# Designing a minibinder against PaaC

The target is phenylacetate-CoA oxygenase subunit PaaC from Chloroflexota.

Target sequence: MNTAVEPVTNLTPVQKQALCELLLALADDEFVMGYANSEWTGIAPILEEDIAFSSLAQDEIGHSRVFYEMLATLEEQSADSIAYGREPSGFRNAQLVERGRGDWAYSVTRQFFYDTADFVRIESLQKSTYQPLAKAAAGIIREEKYHLLHANTWLQRLAEGNAEAQQRQHTAFDALWPDALGLFEPTSGATELLATGILPEPFEALQNRWITRIEEPLRRLSLPFPFIDASERWDTHITPIYGGRRGEHTQSFLDLYSVFTSVYQLDPEADW

Starting binder sequence: PPNGFMTEEEIRAVIARAERLEEEIEEFYELYRAGELTFETTFEFAMALYSYDRAIREIRKYYFGIDDDR

In silico complex, binder last:
Amino acid sequence: MNTAVEPVTNLTPVQKQALCELLLALADDEFVMGYANSEWTGIAPILEEDIAFSSLAQDEIGHSRVFYEMLATLEEQSADSIAYGREPSGFRNAQLVERGRGDWAYSVTRQFFYDTADFVRIESLQKSTYQPLAKAAAGIIREEKYHLLHANTWLQRLAEGNAEAQQRQHTAFDALWPDALGLFEPTSGATELLATGILPEPFEALQNRWITRIEEPLRRLSLPFPFIDASERWDTHITPIYGGRRGEHTQSFLDLYSVFTSVYQLDPEADW
Amino acid sequence: PPNGFMTEEEIRAVIARAERLEEEIEEFYELYRAGELTFETTFEFAMALYSYDRAIREIRKYYFGIDDDR
């Protein structure tokens, strides 16, 4: 009964650093997205959306905790210290998740991009040779199916709205496509993780699978799909917005940073 | 969306929310002082502080006009 992929039990310093960069990217994406989604509490257009975004935010925070706890075992720091005790340049979230709230169409579109991209990443990570990551991915993916259903439902609802709703949706897609591609910016040292199987496949392959999976719903709803099939990949004129995986962040991140460190700032010297 | 013009019913709702948040924040602060915050309750505490600050700014705007300087 040996069903385990051969675990990575002894990491070189280079491999450990690359794994930490991957885990930070995963954790910080969820953490920042969770706080960003919470900004809708009490102000969403109708109660059902308010409850849905609050529920998404709670799940995203829980996912981030799983990854921060994993980092804590590698860095001999607490999950809280890792999450809250870093300078802005230490964060590895994609810039997509740190953008300001925008209007409702913007937030729904951002969530659609994030949930569909994250599903592809988490699905792949179930095959990681780093057993704690594979196990975490297997747990997380069970929650993602509901999130995908919700995201697709809202996308459909806006696409079937009046002319203004449709226009706001198209504007949101055009504005967010470069950020959405940034979700697949390689983390530092990804090549080392591919060699070990900790990262089962390159980010480029994940991006192509993601675009392939969202092609049908976007075309069916007449939403912007700016890609040309180039056999084994998708070509686009869109320049992705990278930098988040390297610690480059926007003013919107600084605004969120002040919120999510507000409790930590009460006493940074406390036992975190 | 236009924000800053509210009906009397809307401001009453904002005041009620601020009062609930005051109670929640006291409870979070007790957890904090006891060393009992979890990762999730730290998130909830931070968001309660954010929501309370927003509510207070809206109340001040409604009764006193333009935002107070900070």

All structures and outcomes here are computed predictions, and none has been tested by experiment.

1. What does M47H, in the binder's second helix, do to the starting design? It is predicted to impair binding. Met47 lies against the target's Tyr35 and Ser38, whereas with histidine the binder cannot be placed reliably. A rigid, polar ring probably fits this spot less well than flexible, nonpolar methionine. The starting design remains the parent sequence, the one on which changes are made.

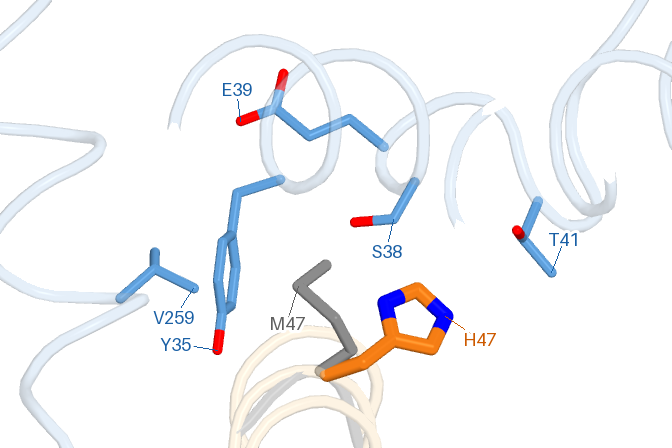
M47H beside target Tyr35, Ser38 and Glu39, with the old side chain gray, the new one orange and target residues blue. Dashes in these pictures mark polar contacts in a single prediction; the discussion ignores those that don't recur across predictions.

2. How does the binder fare with Y32F in its first helix and F39K in its second? The result is a large predicted loss, with no dependable binding position. In the parent sequence, Tyr32 meets target Leu266 and Trp272, while Phe39 nestles among target Phe31, Ile61, Arg65, Tyr68, Ala83 and Tyr84. A positive charge in that largely hydrophobic pocket, next to an arginine, is the likelier culprit, though neither change is tested alone.

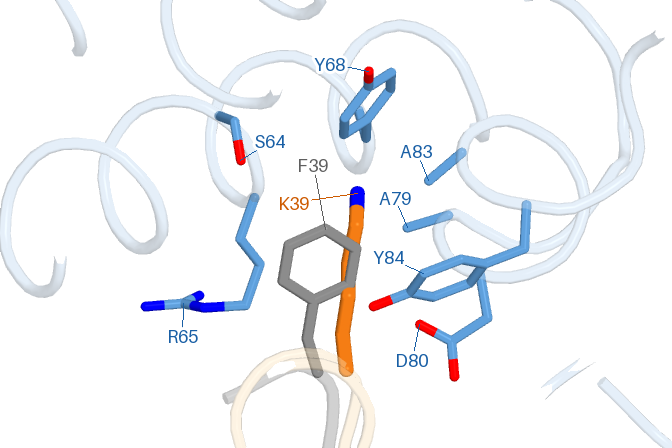
F39K laid onto the parent's pose, near target Arg65, Tyr68 and Tyr84.

3. What follows from pairing A46T with Y50L in the second helix? Together they are predicted to impair binding severely. Ala46 only grazes target Tyr35, Val259, Ser262 and Val263, and Tyr50 rests on target Glu39 and Val259. The altered binder's placement is uncertain. Branched threonine may crowd a tight space, or leucine may fail to replace tyrosine's broad ring.

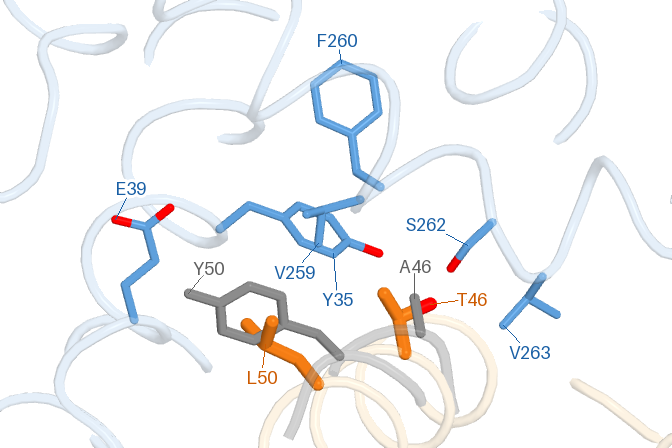
A46T and Y50L with target Tyr35, Glu39, Val259 and Val263.

4. Do F28L and F43H alter the prediction? Hardly, and the parent sequence is kept. Position 28, in the first helix, has no lasting target contact with either side chain. In the second helix, Phe43 sits against target Tyr35, Ser38 and Ile61; histidine still meets Tyr35 and Ile61 and forms a hydrogen bond to Ser38, which may make up for its smaller ring. The binder's Arg54 also comes near the target's similarly charged Arg101.

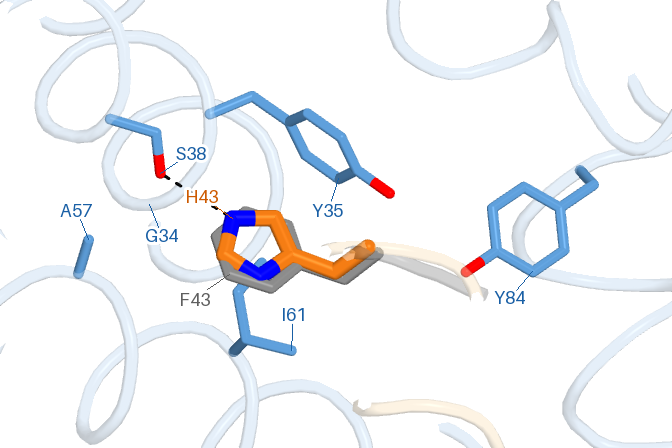
F43H among target Tyr35, Ser38 and Ile61.

5. What happens when F43D accompanies Y50M? A large loss is predicted, and the binder finds no clear seat. The design removes two aromatic rings, one from target Tyr35, Ser38 and Ile61, the other from target Glu39 and Val259. Short, charged aspartate would plausibly be costly to bury, but its effect cannot be separated from methionine's.

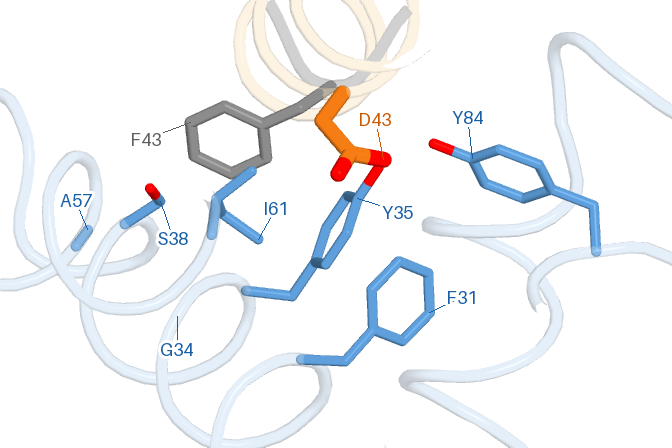
F43D laid onto the parent's pose, near target Tyr35, Ser38 and Ile61.

6. What is the effect of F39L alone? This single change is predicted to impair binding greatly, leaving the complex poorly defined. Leucine is still hydrophobic, so that property seems insufficient for the pocket lined by target Phe31, Tyr68 and Tyr84. The size and flat aromatic face of Phe39 probably matter too.

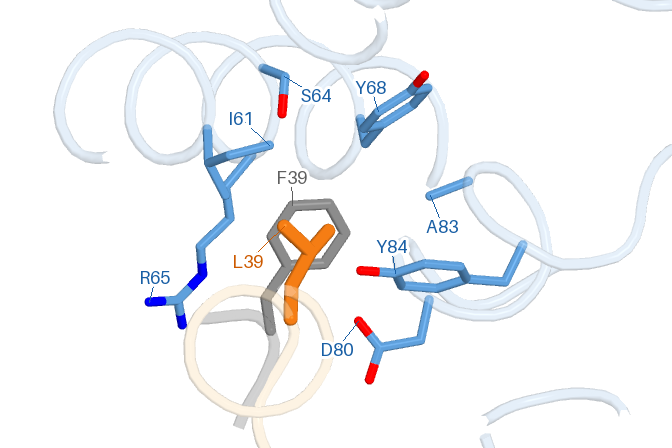
F39L surrounded by target Ile61, Arg65, Tyr68 and Tyr84.

7. How does a design with L49Y, in the second helix, compare? Predicted binding is about level, so the change is not kept. Leu49 brushes target Ser262 and Val263, and tyrosine brushes Ser262 and Leu266 just as lightly. Binder Arg54 again approaches target Arg101. Position 49 appears to lie at the rim, where a larger side chain fits but adds little.

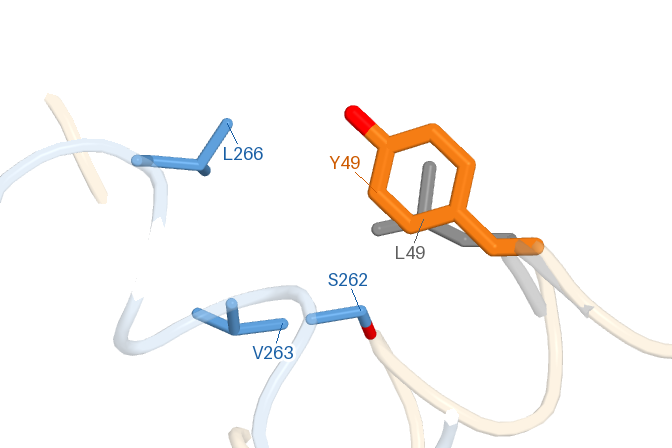
L49Y next to target Ser262, Val263 and Leu266.

8. What comes of T42W with F45I, both in the second helix? They bring a large predicted loss. Thr42 fits against target Tyr84 and Val263, and Phe45 covers target Val263 and Leu266; after the changes, no trustworthy arrangement emerges. Tryptophan may be too bulky for the first site, isoleucine too short for the second, or both.

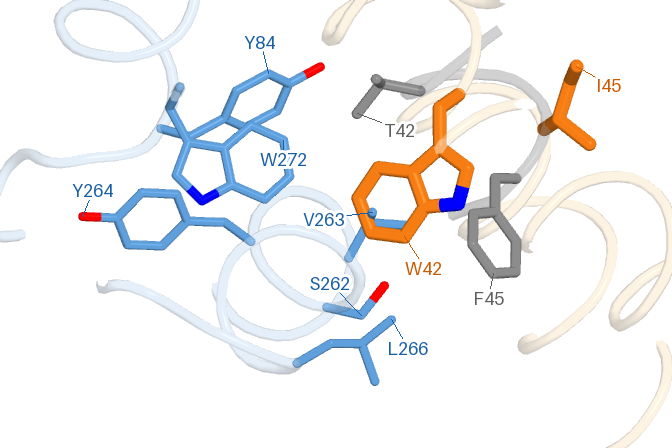
T42W and F45I laid onto the parent's pose, with target Tyr84, Val263 and Leu266.

9. How does the binder respond to T42A and A46L? The pair is predicted to impair binding sharply, and the new contacts cannot be read with confidence. Alanine could give up Thr42's hold on target Tyr84 and Val263, while leucine could overfill the space near target Tyr35 and Val259. Both designs that enlarge Ala46 suggest limited room, although each carries another change.

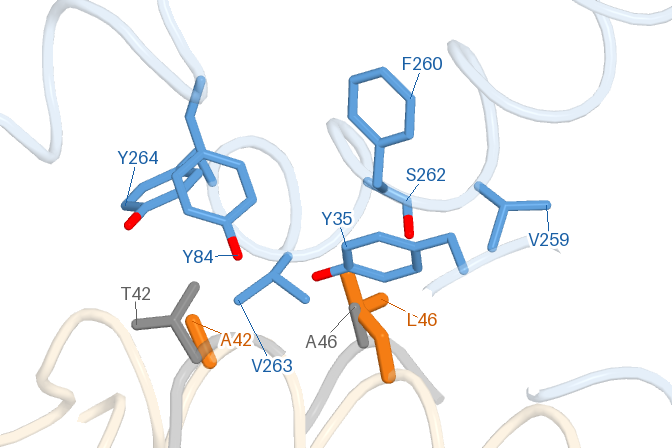
A46L and T42A with target Tyr35, Tyr84, Val259 and Val263.

10. What do Y32L and S51H do together? They give a predicted gain, and this design becomes the parent sequence. Leu32 retains tyrosine's contacts with target Leu266 and Trp272, a nonpolar patch suited to leucine. In the second helix, Ser51 has no consistent partner, but His51 reaches target Glu39 and Thr41 and hydrogen-bonds to the backbone of target Ser38. Binder Met47 also picks up Glu39. The added contacts point toward histidine, but the credit belongs to the pair.

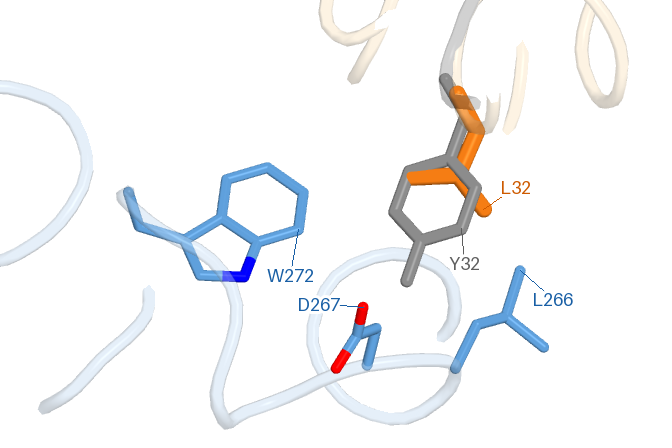
Y32L beside target Leu266, Asp267 and Trp272.

11. Where do F39Q and M47N leave the design? They leave it with a large predicted loss. The binder adopts a different pose, in which neither new residue keeps hold of the target. Phe39's pocket contacts are gone, as are those of Met47 with target Tyr35, Ser38 and Glu39. Polar amides presumably make poor substitutes for these hydrophobic side chains.

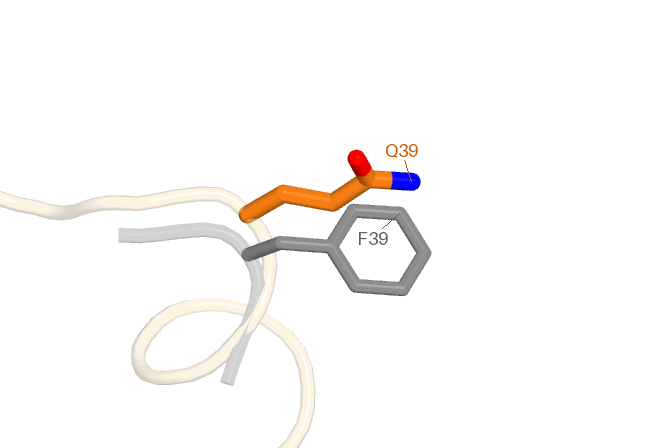
F39Q in close-up, with the parent binder laid onto this design's pose.

12. What is the outcome of F39Y plus Y50A? The combination is predicted to impair binding heavily. Tyr39 stays in the pocket, losing target Ala83 but hydrogen-bonding to target Ser64. Ala50 keeps target Val259 and loses Glu39, which binder Met47 and His51 also release, although binder Arg54 gains a hydrogen bond to its backbone. Thinner packing around Glu39 may outweigh the new bonds, or the added hydroxyl may itself be costly.

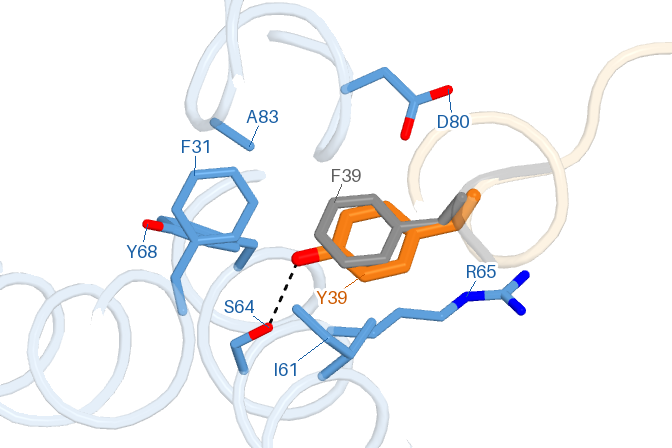
F39Y among target Phe31, Ser64, Arg65 and Tyr68.

13. How do Y29Q and L49P affect the binder? The predicted loss is large, with no settled position on the target. Tyr29, in the first helix, leans on target Leu266, while Leu49 only skims target Ser262 and Val263. Since position 49 accepts tyrosine, proline may act by distorting the main binding helix. Removing the Tyr29 ring could also contribute.

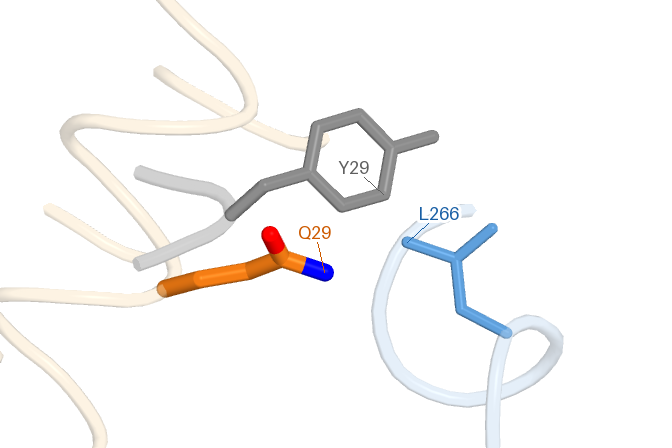
Y29Q laid onto the parent's pose, beside target Leu266.

14. Does R54V, in the second helix, make a difference? Predicted binding is essentially unchanged, and Arg54 stays. Valine removes the positive charge near target Arg101 but makes no stable contact of its own. The apparent repulsion may therefore cost little.

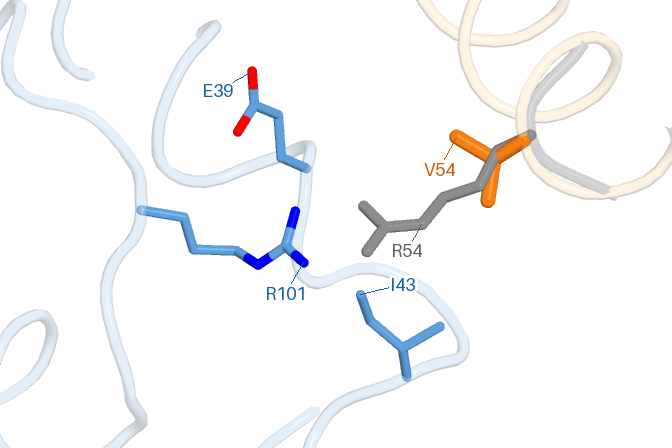
R54V with target Glu39, Ile43 and Arg101.

15. What results from R17H in the first helix? It is predicted to improve binding and joins the parent sequence. Arginine and histidine both make only glancing contact with target Gly42, so the contacts do not explain the gain.

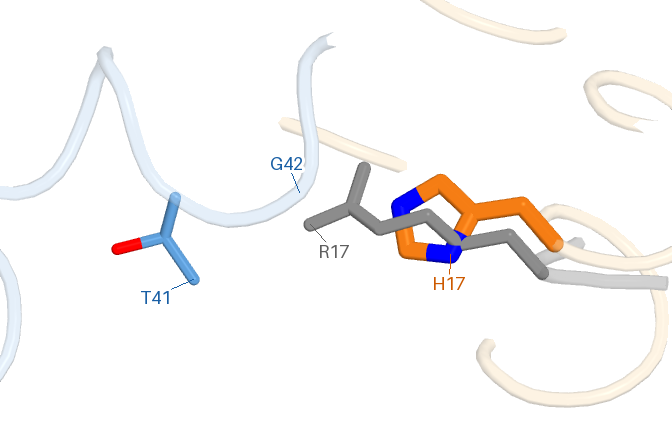
R17H near target Thr41 and Gly42.

16. How does E26P, in the first helix, fare alongside F43H? The outcome is a predicted gain, and both changes are kept. Neither Glu26 nor Pro26 engages the target steadily. His43 preserves phenylalanine's packing against target Tyr35 and Ile61 and adds a hydrogen bond to target Ser38. That same bond accompanies no gain in design 4, so the difference could lie in the partner change or in the updated parent sequence.

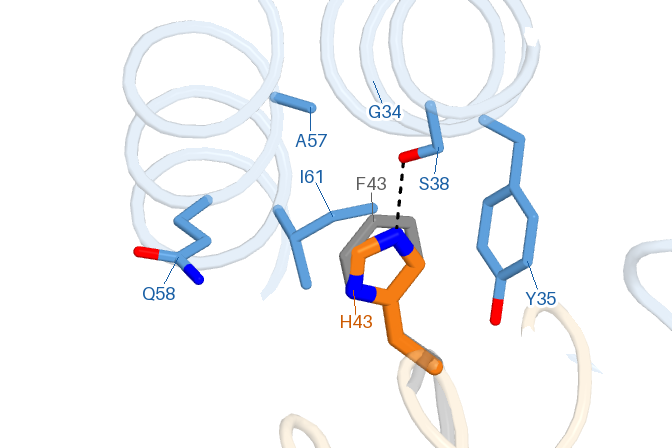
F43H with target Tyr35, Ser38, Gln58 and Ile61.

Design 16 is the best overall, carrying R17H, E26P, Y32L, F43H and S51H for a large predicted gain over the start.

Final binder sequence: PPNGFMTEEEIRAVIAHAERLEEEIPEFYELLRAGELTFETTHEFAMALYHYDRAIREIRKYYFGIDDDR

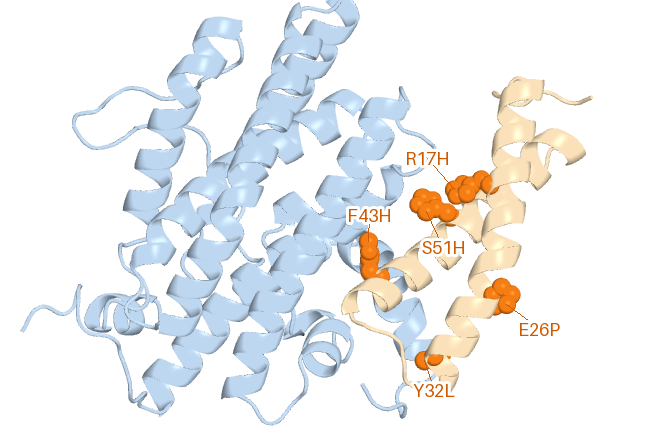
The final complex, with the target pale blue, the binder pale orange and side chains that differ from the start as orange spheres.

The predictions favor a binder whose second helix carries most of the interface, with Phe39 filling the pocket around target Phe31, Tyr68 and Tyr84, and binder Glu40 forming a salt bridge to target Arg65. Along target Tyr35, Ser38 and Glu39, they favor histidine or phenylalanine at binder position 43, flexible Met47, aromatic Tyr50 and hydrogen-bonding His51. Compact Thr42 and Ala46 sit near target Val263, while the hydrophobic surfaces of Tyr29, Leu32 and Phe45 gather around target Leu266. Among these preferences, only Phe39 and Met47 are supported by single changes.

The predictions argue against leucine or polar replacements at binder position 39 and polar ones at 47. Less directly, paired changes warn against bulk at 42 or 46, aspartate at 43, removing the rings at 29, 45 or 50, and proline at 49 in the binding helix.